# Designing a minibinder against a lipocalin-like protein from Mucilaginibacter

Our target was a lipocalin-like domain-containing protein from Mucilaginibacter, and the sequence shown may be just one domain of it. The binder was a 67-residue minibinder: two helices joined by a loop, with a short tail after the second helix. Here are the two sequences.

Target: MKTILKIILLPISLWTACTSNKTTGFTPGTYVNHAESTYSVADDTLKISADYQITRRTTYHRTNGQPKHLTKHFTGVWDENKQVLTLTQTGTVLLFRPAEKTLLLGNSIYRKIN

Starting binder: DDSEEEEQLQDLRDIMREFDDARARLRAVAASGSSSGGSSEAAALIAKMRGLLDDFHMLYKRLNGFD

Structure prediction before any mutation:
């Protein structure tokens, strides 16, 4: 005859002092662009991870041709002051515009969808 | 992937070939001492060449990771 006393440890969240970490930025996510030219169409997707790895998947076809796909990978270096990500392989600069939910790559506007 | 890139490089080569063909045709039209029919063909060839350059720029930028 044995009574087991159950002791419940309640670390009741008694207003644990707020530990403020840096908020997750706008930059990680998926961005898309659609472009048309006289005899061709291109769709482009940029997936950007929190550690600034970039996967670019392009779908391209000529008007009467088969769609073709290309995937490339890049590493980015983030500049907090300028709010740009520079691709180390090419020197390409991605300019982020959180208020518009877009990024600019040259003259092309990529819309964030996630 | 090298095979995916090669497929799109072939499209670039096709665009360049089509441009060169149109340019050669345009030179032939100009050399024949063109009439009003030749002037219409020259205009069509120029428009085609301009469209092919637009296609080339769009694809070239995507293959090189730029826009």

Every structure and every outcome in this talk came out of a computer; nothing was measured at the bench.

The site lies mostly on the target's strands, and its chemistry is mixed. There are basic residues (R56, R62, K68, K72), acidic ones (E36, D44), nonpolar ones (V41, L46, L70, F74, L87, L105), and many serines and threonines, with Y39 and Y60 among them. In the starting model, helix 1 lay near K68 to T71, helix 2 covered the stretch from A35 to V41 and Y60, and the tail sat near R56 and S108.

We changed the binder in rounds, always working from the best design so far, which I'll call the baseline.

## Round 1: E7R

Bottom line on E7R: much poorer predicted binding, so the baseline stayed. In the baseline, the binder's E7, on helix 1, lay against the target's K68. The change put a positive side chain where a negative one had faced a lysine, and like charges repel, which is the probable reason. The model found no placement of the variant it could trust, so we can't read its new contacts.

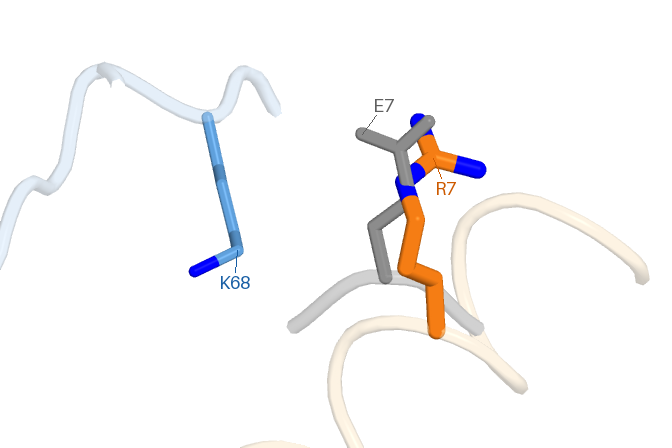
Close-up of E7R, with the old side chain in gray, the new one in orange and the target's K68 in blue. Dashes in these pictures mark polar contacts in a single prediction; the text goes by what most predictions agree on, which may be fewer bonds.

## Round 2: E4R

For the E4R variant, binding to the target probably deteriorates, and the baseline stayed. The binder's E4, one turn before E7 on helix 1, packed against the target's H69 and L70, and its side chain hydrogen-bonded to the backbone of T71. Arginine is longer and carries the opposite charge, so it probably could not stand in for that bond. Again, the variant's pose was too uncertain to interpret.

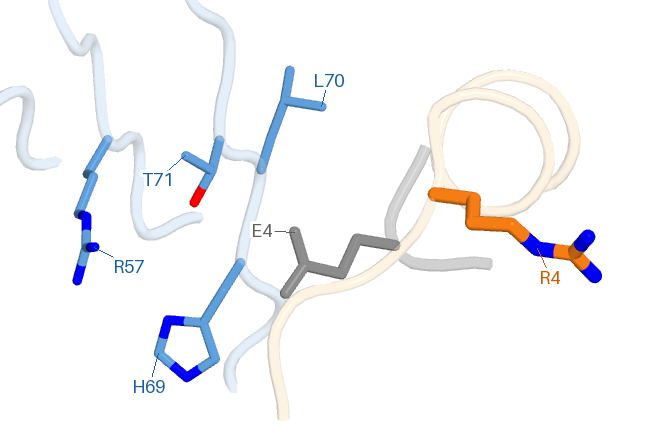
Close-up of E4R beside the target's R57, H69, L70 and T71.

## Round 3: L59A

Our model estimated that L59A diminished binding, and the baseline stayed. The binder's L59, on helix 2, rested on the target's Y60. Alanine still touched that tyrosine, but it is a much smaller nonpolar side chain and probably covered less of the ring. Contacts slipped elsewhere too: Q8 came away from L70, M58 from E36, and the backbone of D55 lost its hydrogen bond to S37.

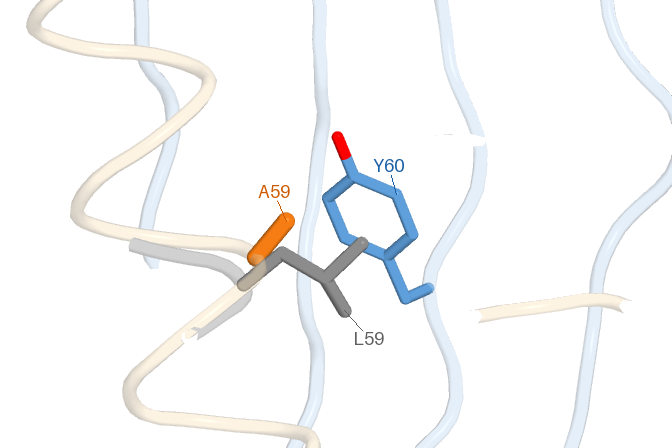
Close-up of L59A and the target's Y60.

## Round 4: E5R, L59F and R62K

Relative to the baseline, this trio was predicted to make the binder a poorer binder of the target, so it was not carried forward. The binder's E5 sat at the edge of the interface near L70 and K72, L59 lay on Y60, and R62 hydrogen-bonded to N33 while packing on A42 and T58. E5R placed a positive charge near a lysine, which may have hurt. But three changes came together without a dependable pose, so the blame can't be divided.

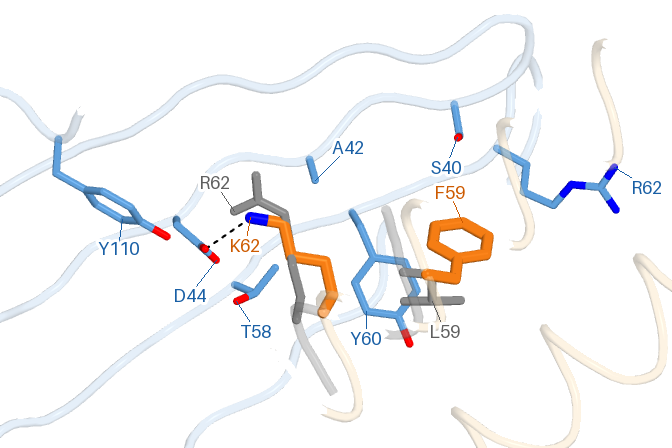
Close-up of L59F and R62K, with target residues including A42, D44, T58 and Y60.

## Round 5: E4H, M58R and D67T

Against the target, this triple form was predicted to perform far worse than the baseline, which stayed. The binder's M58, on helix 2, was nestled among A35, E36, S37, S40, V41, A42 and Y60. The tail's D67 had a salt bridge with R56 and hydrogen bonds to S108 and Y110. M58R brought charge into a partly nonpolar pocket, and D67T removed the acid facing R56. Either could have contributed, as could E4H; the model gave no reliable pose to help us choose.

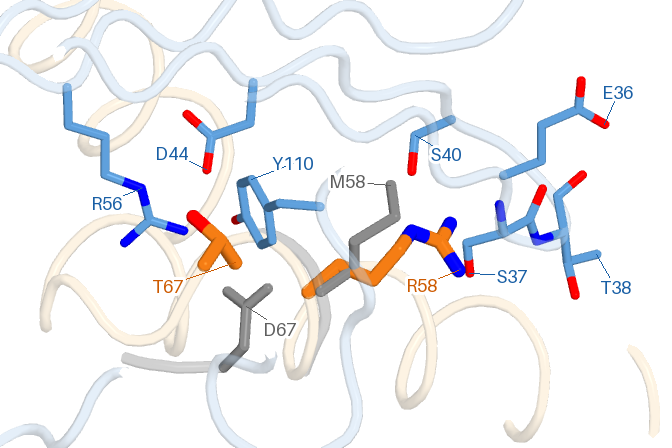
Close-up of M58R and D67T, the variant laid onto the earlier design's pose, with target residues including E36, S37, D44 and R56.

## Round 6: R62Y

Bottom line on R62Y: poorer predicted binding, and the baseline stayed. The binder's R62, near the end of helix 2, hydrogen-bonded to the target's N33 and packed on A42 and T58, though it also sat close to R56, another positive charge. Removing that like charge might have been expected to help. The lost bond to N33 may have cost more, but without a settled pose the contacts don't fully explain the result.

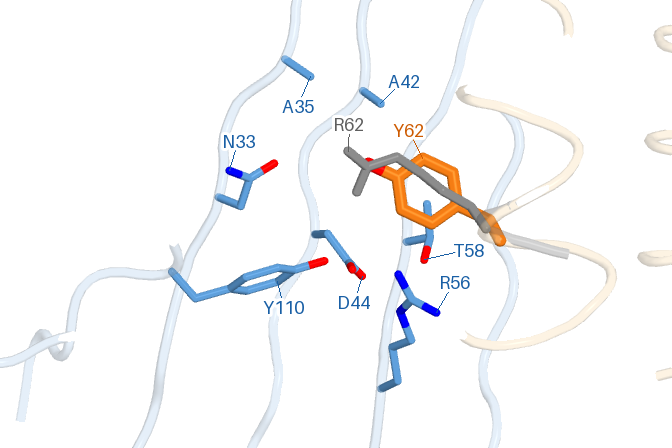
Close-up of R62Y, with target residues including N33, A42, R56 and T58.

## Round 7: R62A, L63Q and F66L

For this triple variant, binding to the target probably deteriorates, and by a large margin; the baseline stayed. R62 had the contacts we just saw. L63 contributed a hydrogen bond from its backbone to K72, and the tail's F66 packed on T90 and T92. R62A and F66L both trimmed side chains that had been making contact, so lost coverage is a fair guess. The share of each change is unknown, and the pose was not dependable.

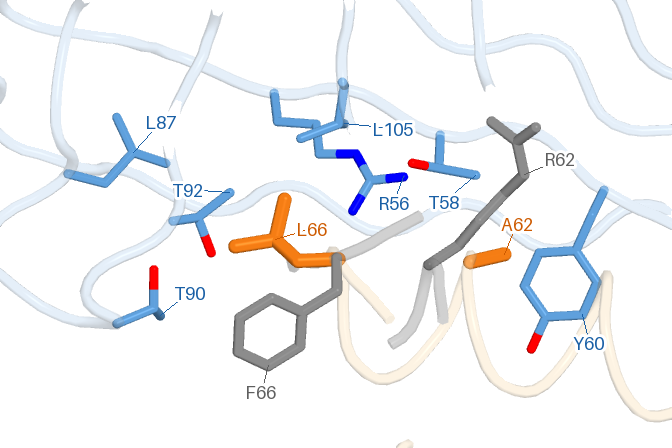
Close-up of R62A and F66L, with target residues including R56, T58, T90 and T92.

## Round 8: E5K, R62F and F66M

Our model estimated that these three changes together did not appreciably change binding, so the baseline stayed. Here the pose was clear. The binder's F62 packed on A35, A42, D44 and T58, in place of arginine's bond to N33. M66 reached L46, R56, F74, L87, L94 and L105, and its backbone bonded to T90 and T92. D67 gained a salt bridge with K72. Meanwhile, helix 1 lost ground: E4 left H69, E7 left K68 and Q8 left L70. The gains and losses may simply have offset each other.

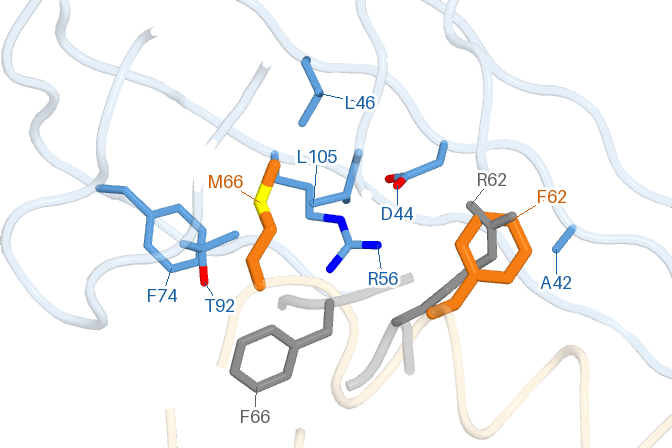
Close-up of R62F and F66M, with target residues including A42, D44, L46, R56, F74 and L105.

## Round 9: D55W

Relative to the baseline, D55W was predicted to make the binder a much poorer binder of the target, and the baseline stayed. The binder's D55, on helix 2, was busy: its side chain hydrogen-bonded to S37 and to the backbone of T38 and Y39. Tryptophan is bulky and has no negative charge, so it probably could not replace that set of bonds. The model offered no trustworthy pose for it.

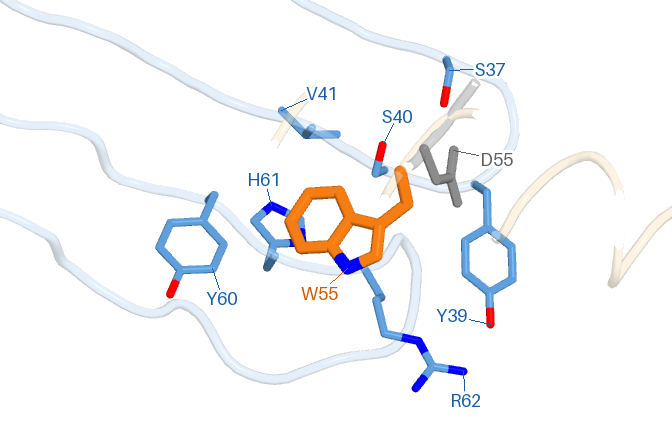
Close-up of D55W, with target residues including S37, Y39, V41 and Y60.

## Round 10: E4L, D55W and R62L

Against the target, this combination was predicted to perform worse than the baseline, which stayed. It replaced three polar side chains that had made hydrogen bonds: E4 to the backbone of T71, D55 to S37 and its neighbors, and R62 to N33. Giving up those bonds is the likely cost. The predicted drop was plain rather than large, although D55W alone had fared far worse, and the contacts can't tell us why.

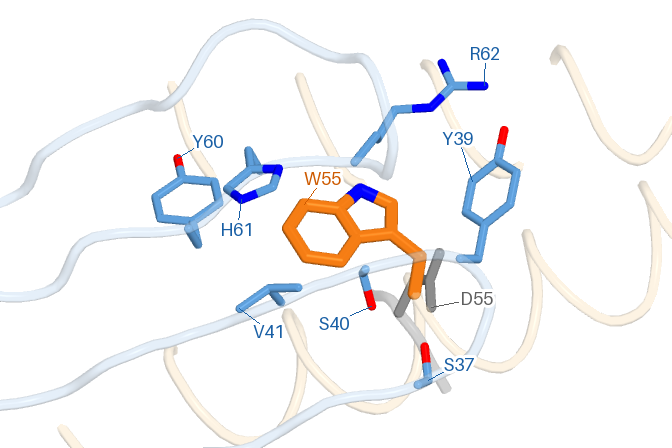
Close-up of D55W as it appeared in this combination, with target residues including S37, Y39, V41 and Y60.

## Round 11: L52F, M58K and L59F

Bottom line on this trio: much poorer predicted binding, and the baseline stayed. All three positions are on helix 2. L52 packed on the target's Y39, L59 on Y60, and M58 on the stretch from A35 to A42. M58K put a charged side chain among partly nonpolar neighbors, a plausible source of trouble. The two phenylalanines may have mattered as well, and an unsettled pose leaves that open.

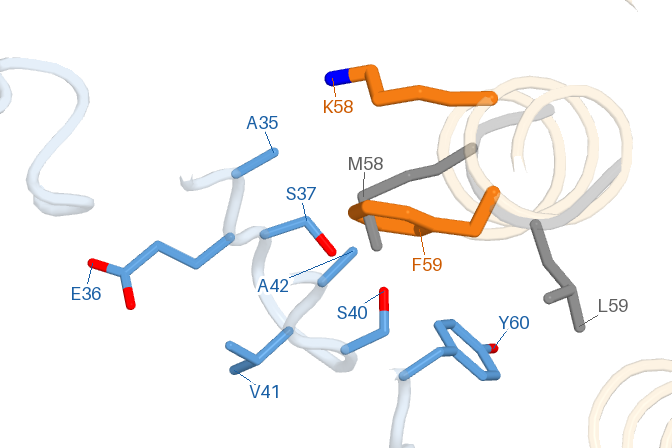
Close-up of M58K and L59F, with target residues including A35, E36, V41, A42 and Y60.

## Round 12: M58W

For the M58W variant, binding to the target probably deteriorates sharply, so the baseline stayed. This change tested position 58 by itself and without adding charge. Methionine had touched A35, E36, S37, S40, V41, A42 and Y60 all at once. Tryptophan is nonpolar enough for such company but larger and stiffer, so bulk is the likelier problem here. No credible pose emerged to confirm it.

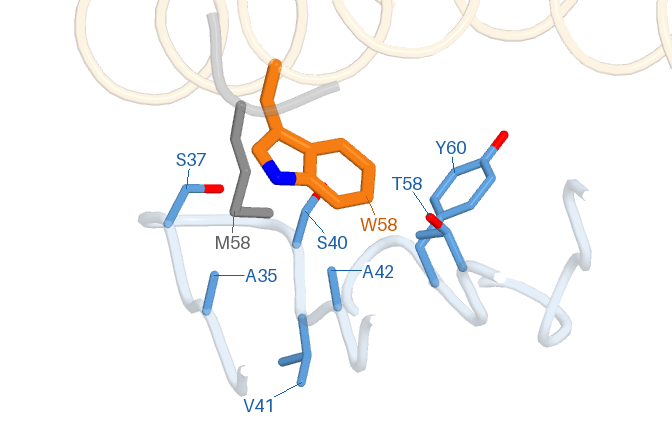
Close-up of M58W, with target residues including A35, S37, V41, A42 and Y60.

## Round 13: D55E, L63M and D67E

Our model estimated that these three changes greatly diminished binding, and the baseline stayed. This one is instructive because D55E and D67E kept their negative charges, and L63M stayed nonpolar. D55 had bonded to S37, T38 and Y39, and D67 to R56, S108 and Y110. Glutamate is longer than aspartate, so the extra length may have disturbed one or both networks. We can't say which, and the model had no firm pose.

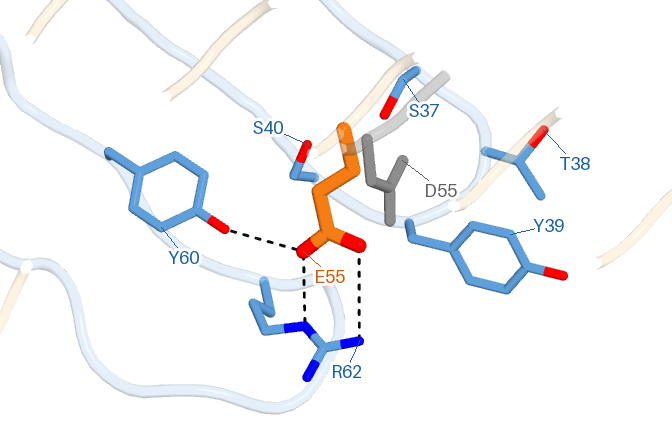
Close-up of D55E, with target residues including S37, T38, Y39 and Y60.

## Round 14: D1G, E4R and D14W

Relative to the baseline, this trio was predicted to make the binder a far poorer binder of the target; the baseline stayed. D1 and D14 sat only at the fringes, near L70 and T71 and near the target's R62, respectively. E4R had already looked harmful alone, so it probably contributed again. Whether the other two deepened the loss is unclear, since the pose was unreliable.

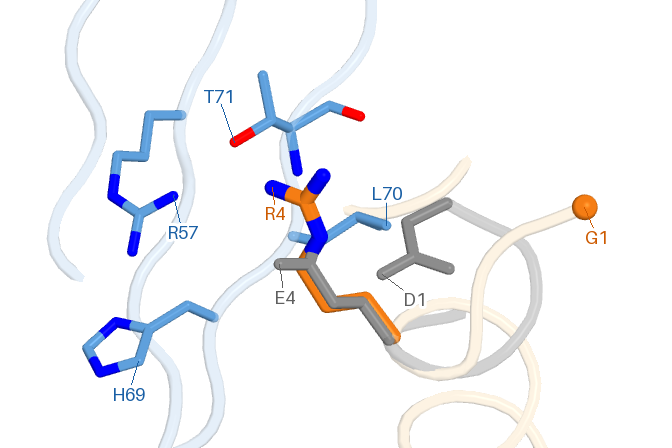
Close-up of D1G and E4R, the variant laid onto the earlier design's pose, with the target's R57, H69, L70 and T71.

## Round 15: R62W, L63D and D67Q

Against the target, this form was predicted to perform worse than the baseline, which stayed. R62W gave up the arginine that had bonded to N33, and D67Q removed the charge that had paired with R56. Those losses may account for the drop. L63's listed contact came from its backbone, so the effect of L63D is harder to judge, and the model didn't commit to a pose.

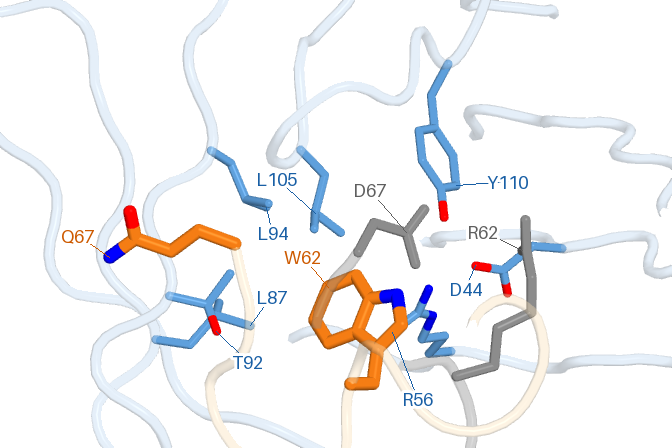
Close-up of R62W and D67Q, the variant laid onto the earlier design's pose, with target residues including D44, R56, T92 and L105.

## Round 16: I15E, D54H and G65D

Bottom line on this combination: much poorer predicted binding, and the baseline stayed. The binder's I15, on helix 1, packed on the target's R62. D54 and G65 used their backbones, bonding to S37 and R56, respectively. I15E exchanged a nonpolar side chain for a charged one, D54H removed an acid, and G65D added one near an arginine. With no dependable pose, the contacts don't show which change did the damage.

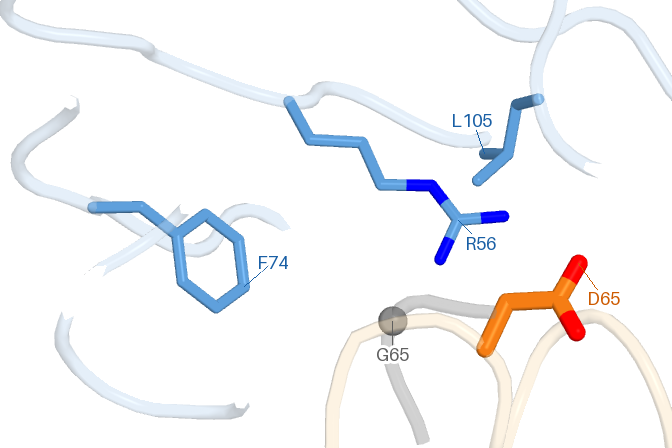
Close-up of G65D, with the target's R56, F74 and L105.

## Round 17: G65D

For the G65D variant, binding to the target probably improves, and by a large margin, so it became the new baseline. Glycine had offered only a backbone bond to R56. D65 formed a salt bridge with that arginine and packed on L105; the pairing of opposite charges is the likely reason for the gain. Nearby, K61 picked up a hydrogen bond to S108, and on helix 1 E5 now packed on L70. R62 lost its packing on T58. Since G65D did well alone, I15E, D54H or both probably spoiled the previous round.

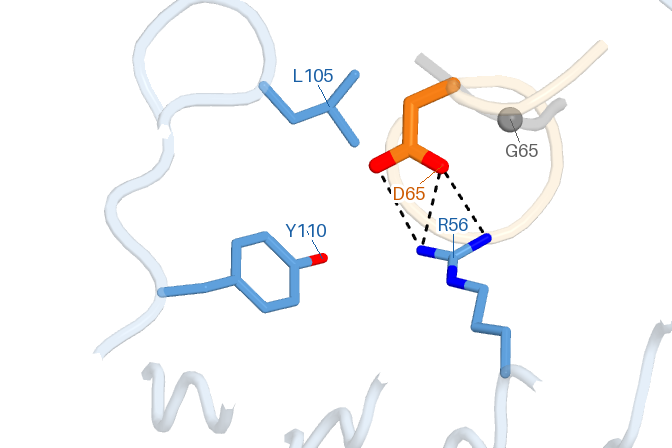
Close-up of G65D, the old binder laid onto the new pose, with the target's R56, L105 and Y110.

## Round 18: E5H

Our model estimated that E5H diminished binding, so the G65D baseline stayed. In that baseline, the binder's E5 packed on L70 and formed a salt bridge with K72. Histidine lacks the negative charge, kept only a marginal contact with L70 and lost the salt bridge, the probable reason for the drop. The salt bridge between D65 and R56 disappeared from the model too.

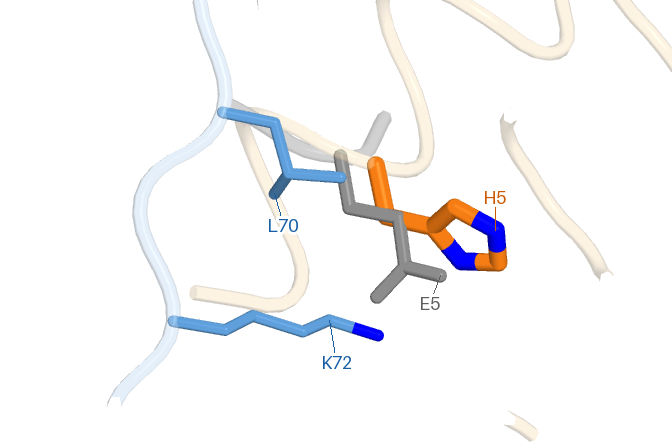
Close-up of E5H, with the target's L70 and K72.

## Round 19: Q8L, F66M and D67Q

Relative to the baseline, these three changes were predicted to make the binder a better binder of the target, and they were carried forward. Q8 had bonded to the backbone of K68; L8 instead packed on Y60, K68 and L70, a good match for a nonpolar side chain. M66 kept the contacts F66 had made with L46, R56, F74, L87 and L105. Q67 gave up a salt bridge with K72. D54 also gained contacts with S37 and T38. L8 may explain much of the gain, but the three were never separated.

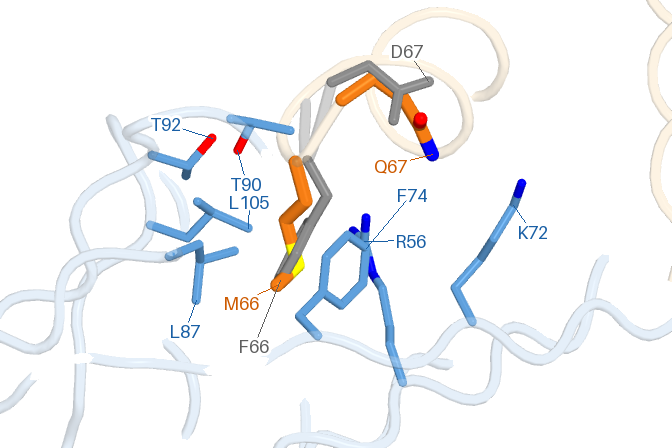
Close-up of F66M and D67Q, with target residues including R56, K72, F74, L87, T90 and L105.

The best design overall was therefore the one from this round, carrying Q8L, G65D, F66M and D67Q, and it was predicted to bind far better than the start.

Final binder: DDSEEEELLQDLRDIMREFDDARARLRAVAASGSSSGGSSEAAALIAKMRGLLDDFHMLYKRLNDMQ

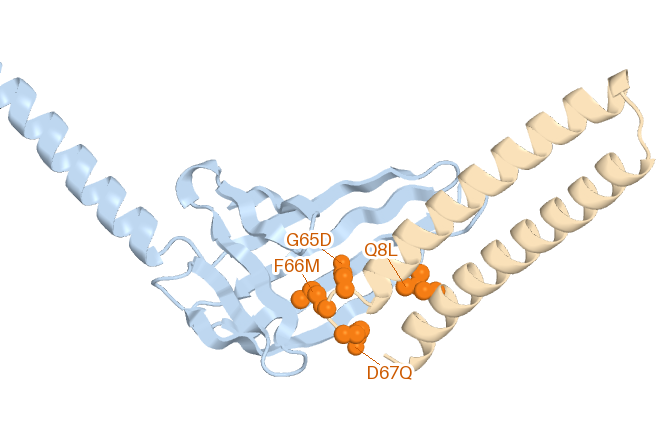
The whole final complex, with the target in pale blue, the binder in pale orange and the side chains that differ from the start as orange spheres.

## What this target wants from a binder

The predictions favor acids facing the target's basic residues. The clearest case is D65 against R56, a large gain from a single change. On helix 1, E4, E5 and E7 are best left acidic: E4R, E5H and E7R each looked worse alone. D11 and E18, which pair with K68 and the target's R62, were never varied, but their contacts suggest keeping them.

On helix 2, M58 seems to want a flexible, uncharged side chain of about its own size. Tryptophan failed alone, while arginine and lysine failed only in company. D55 should probably stay aspartate: tryptophan was harmful alone, and glutamate appeared in a losing group. L59 needs more bulk than alanine, though phenylalanine was never tested by itself.

Other positions call for more caution. Arginine looks safest at 62, since tyrosine was worse alone, yet phenylalanine was part of a combination that broke even. Leucine at 8 and methionine at 66 suit their nonpolar neighbors, but their benefit was seen only as a group. D67Q belonged to both a losing and a winning trio, so its value may depend on context, perhaps on having D65 nearby.

What to avoid, then, is positive charge facing K68 or K72, bulk at position 58, and the loss of side chains that hold several bonds at once.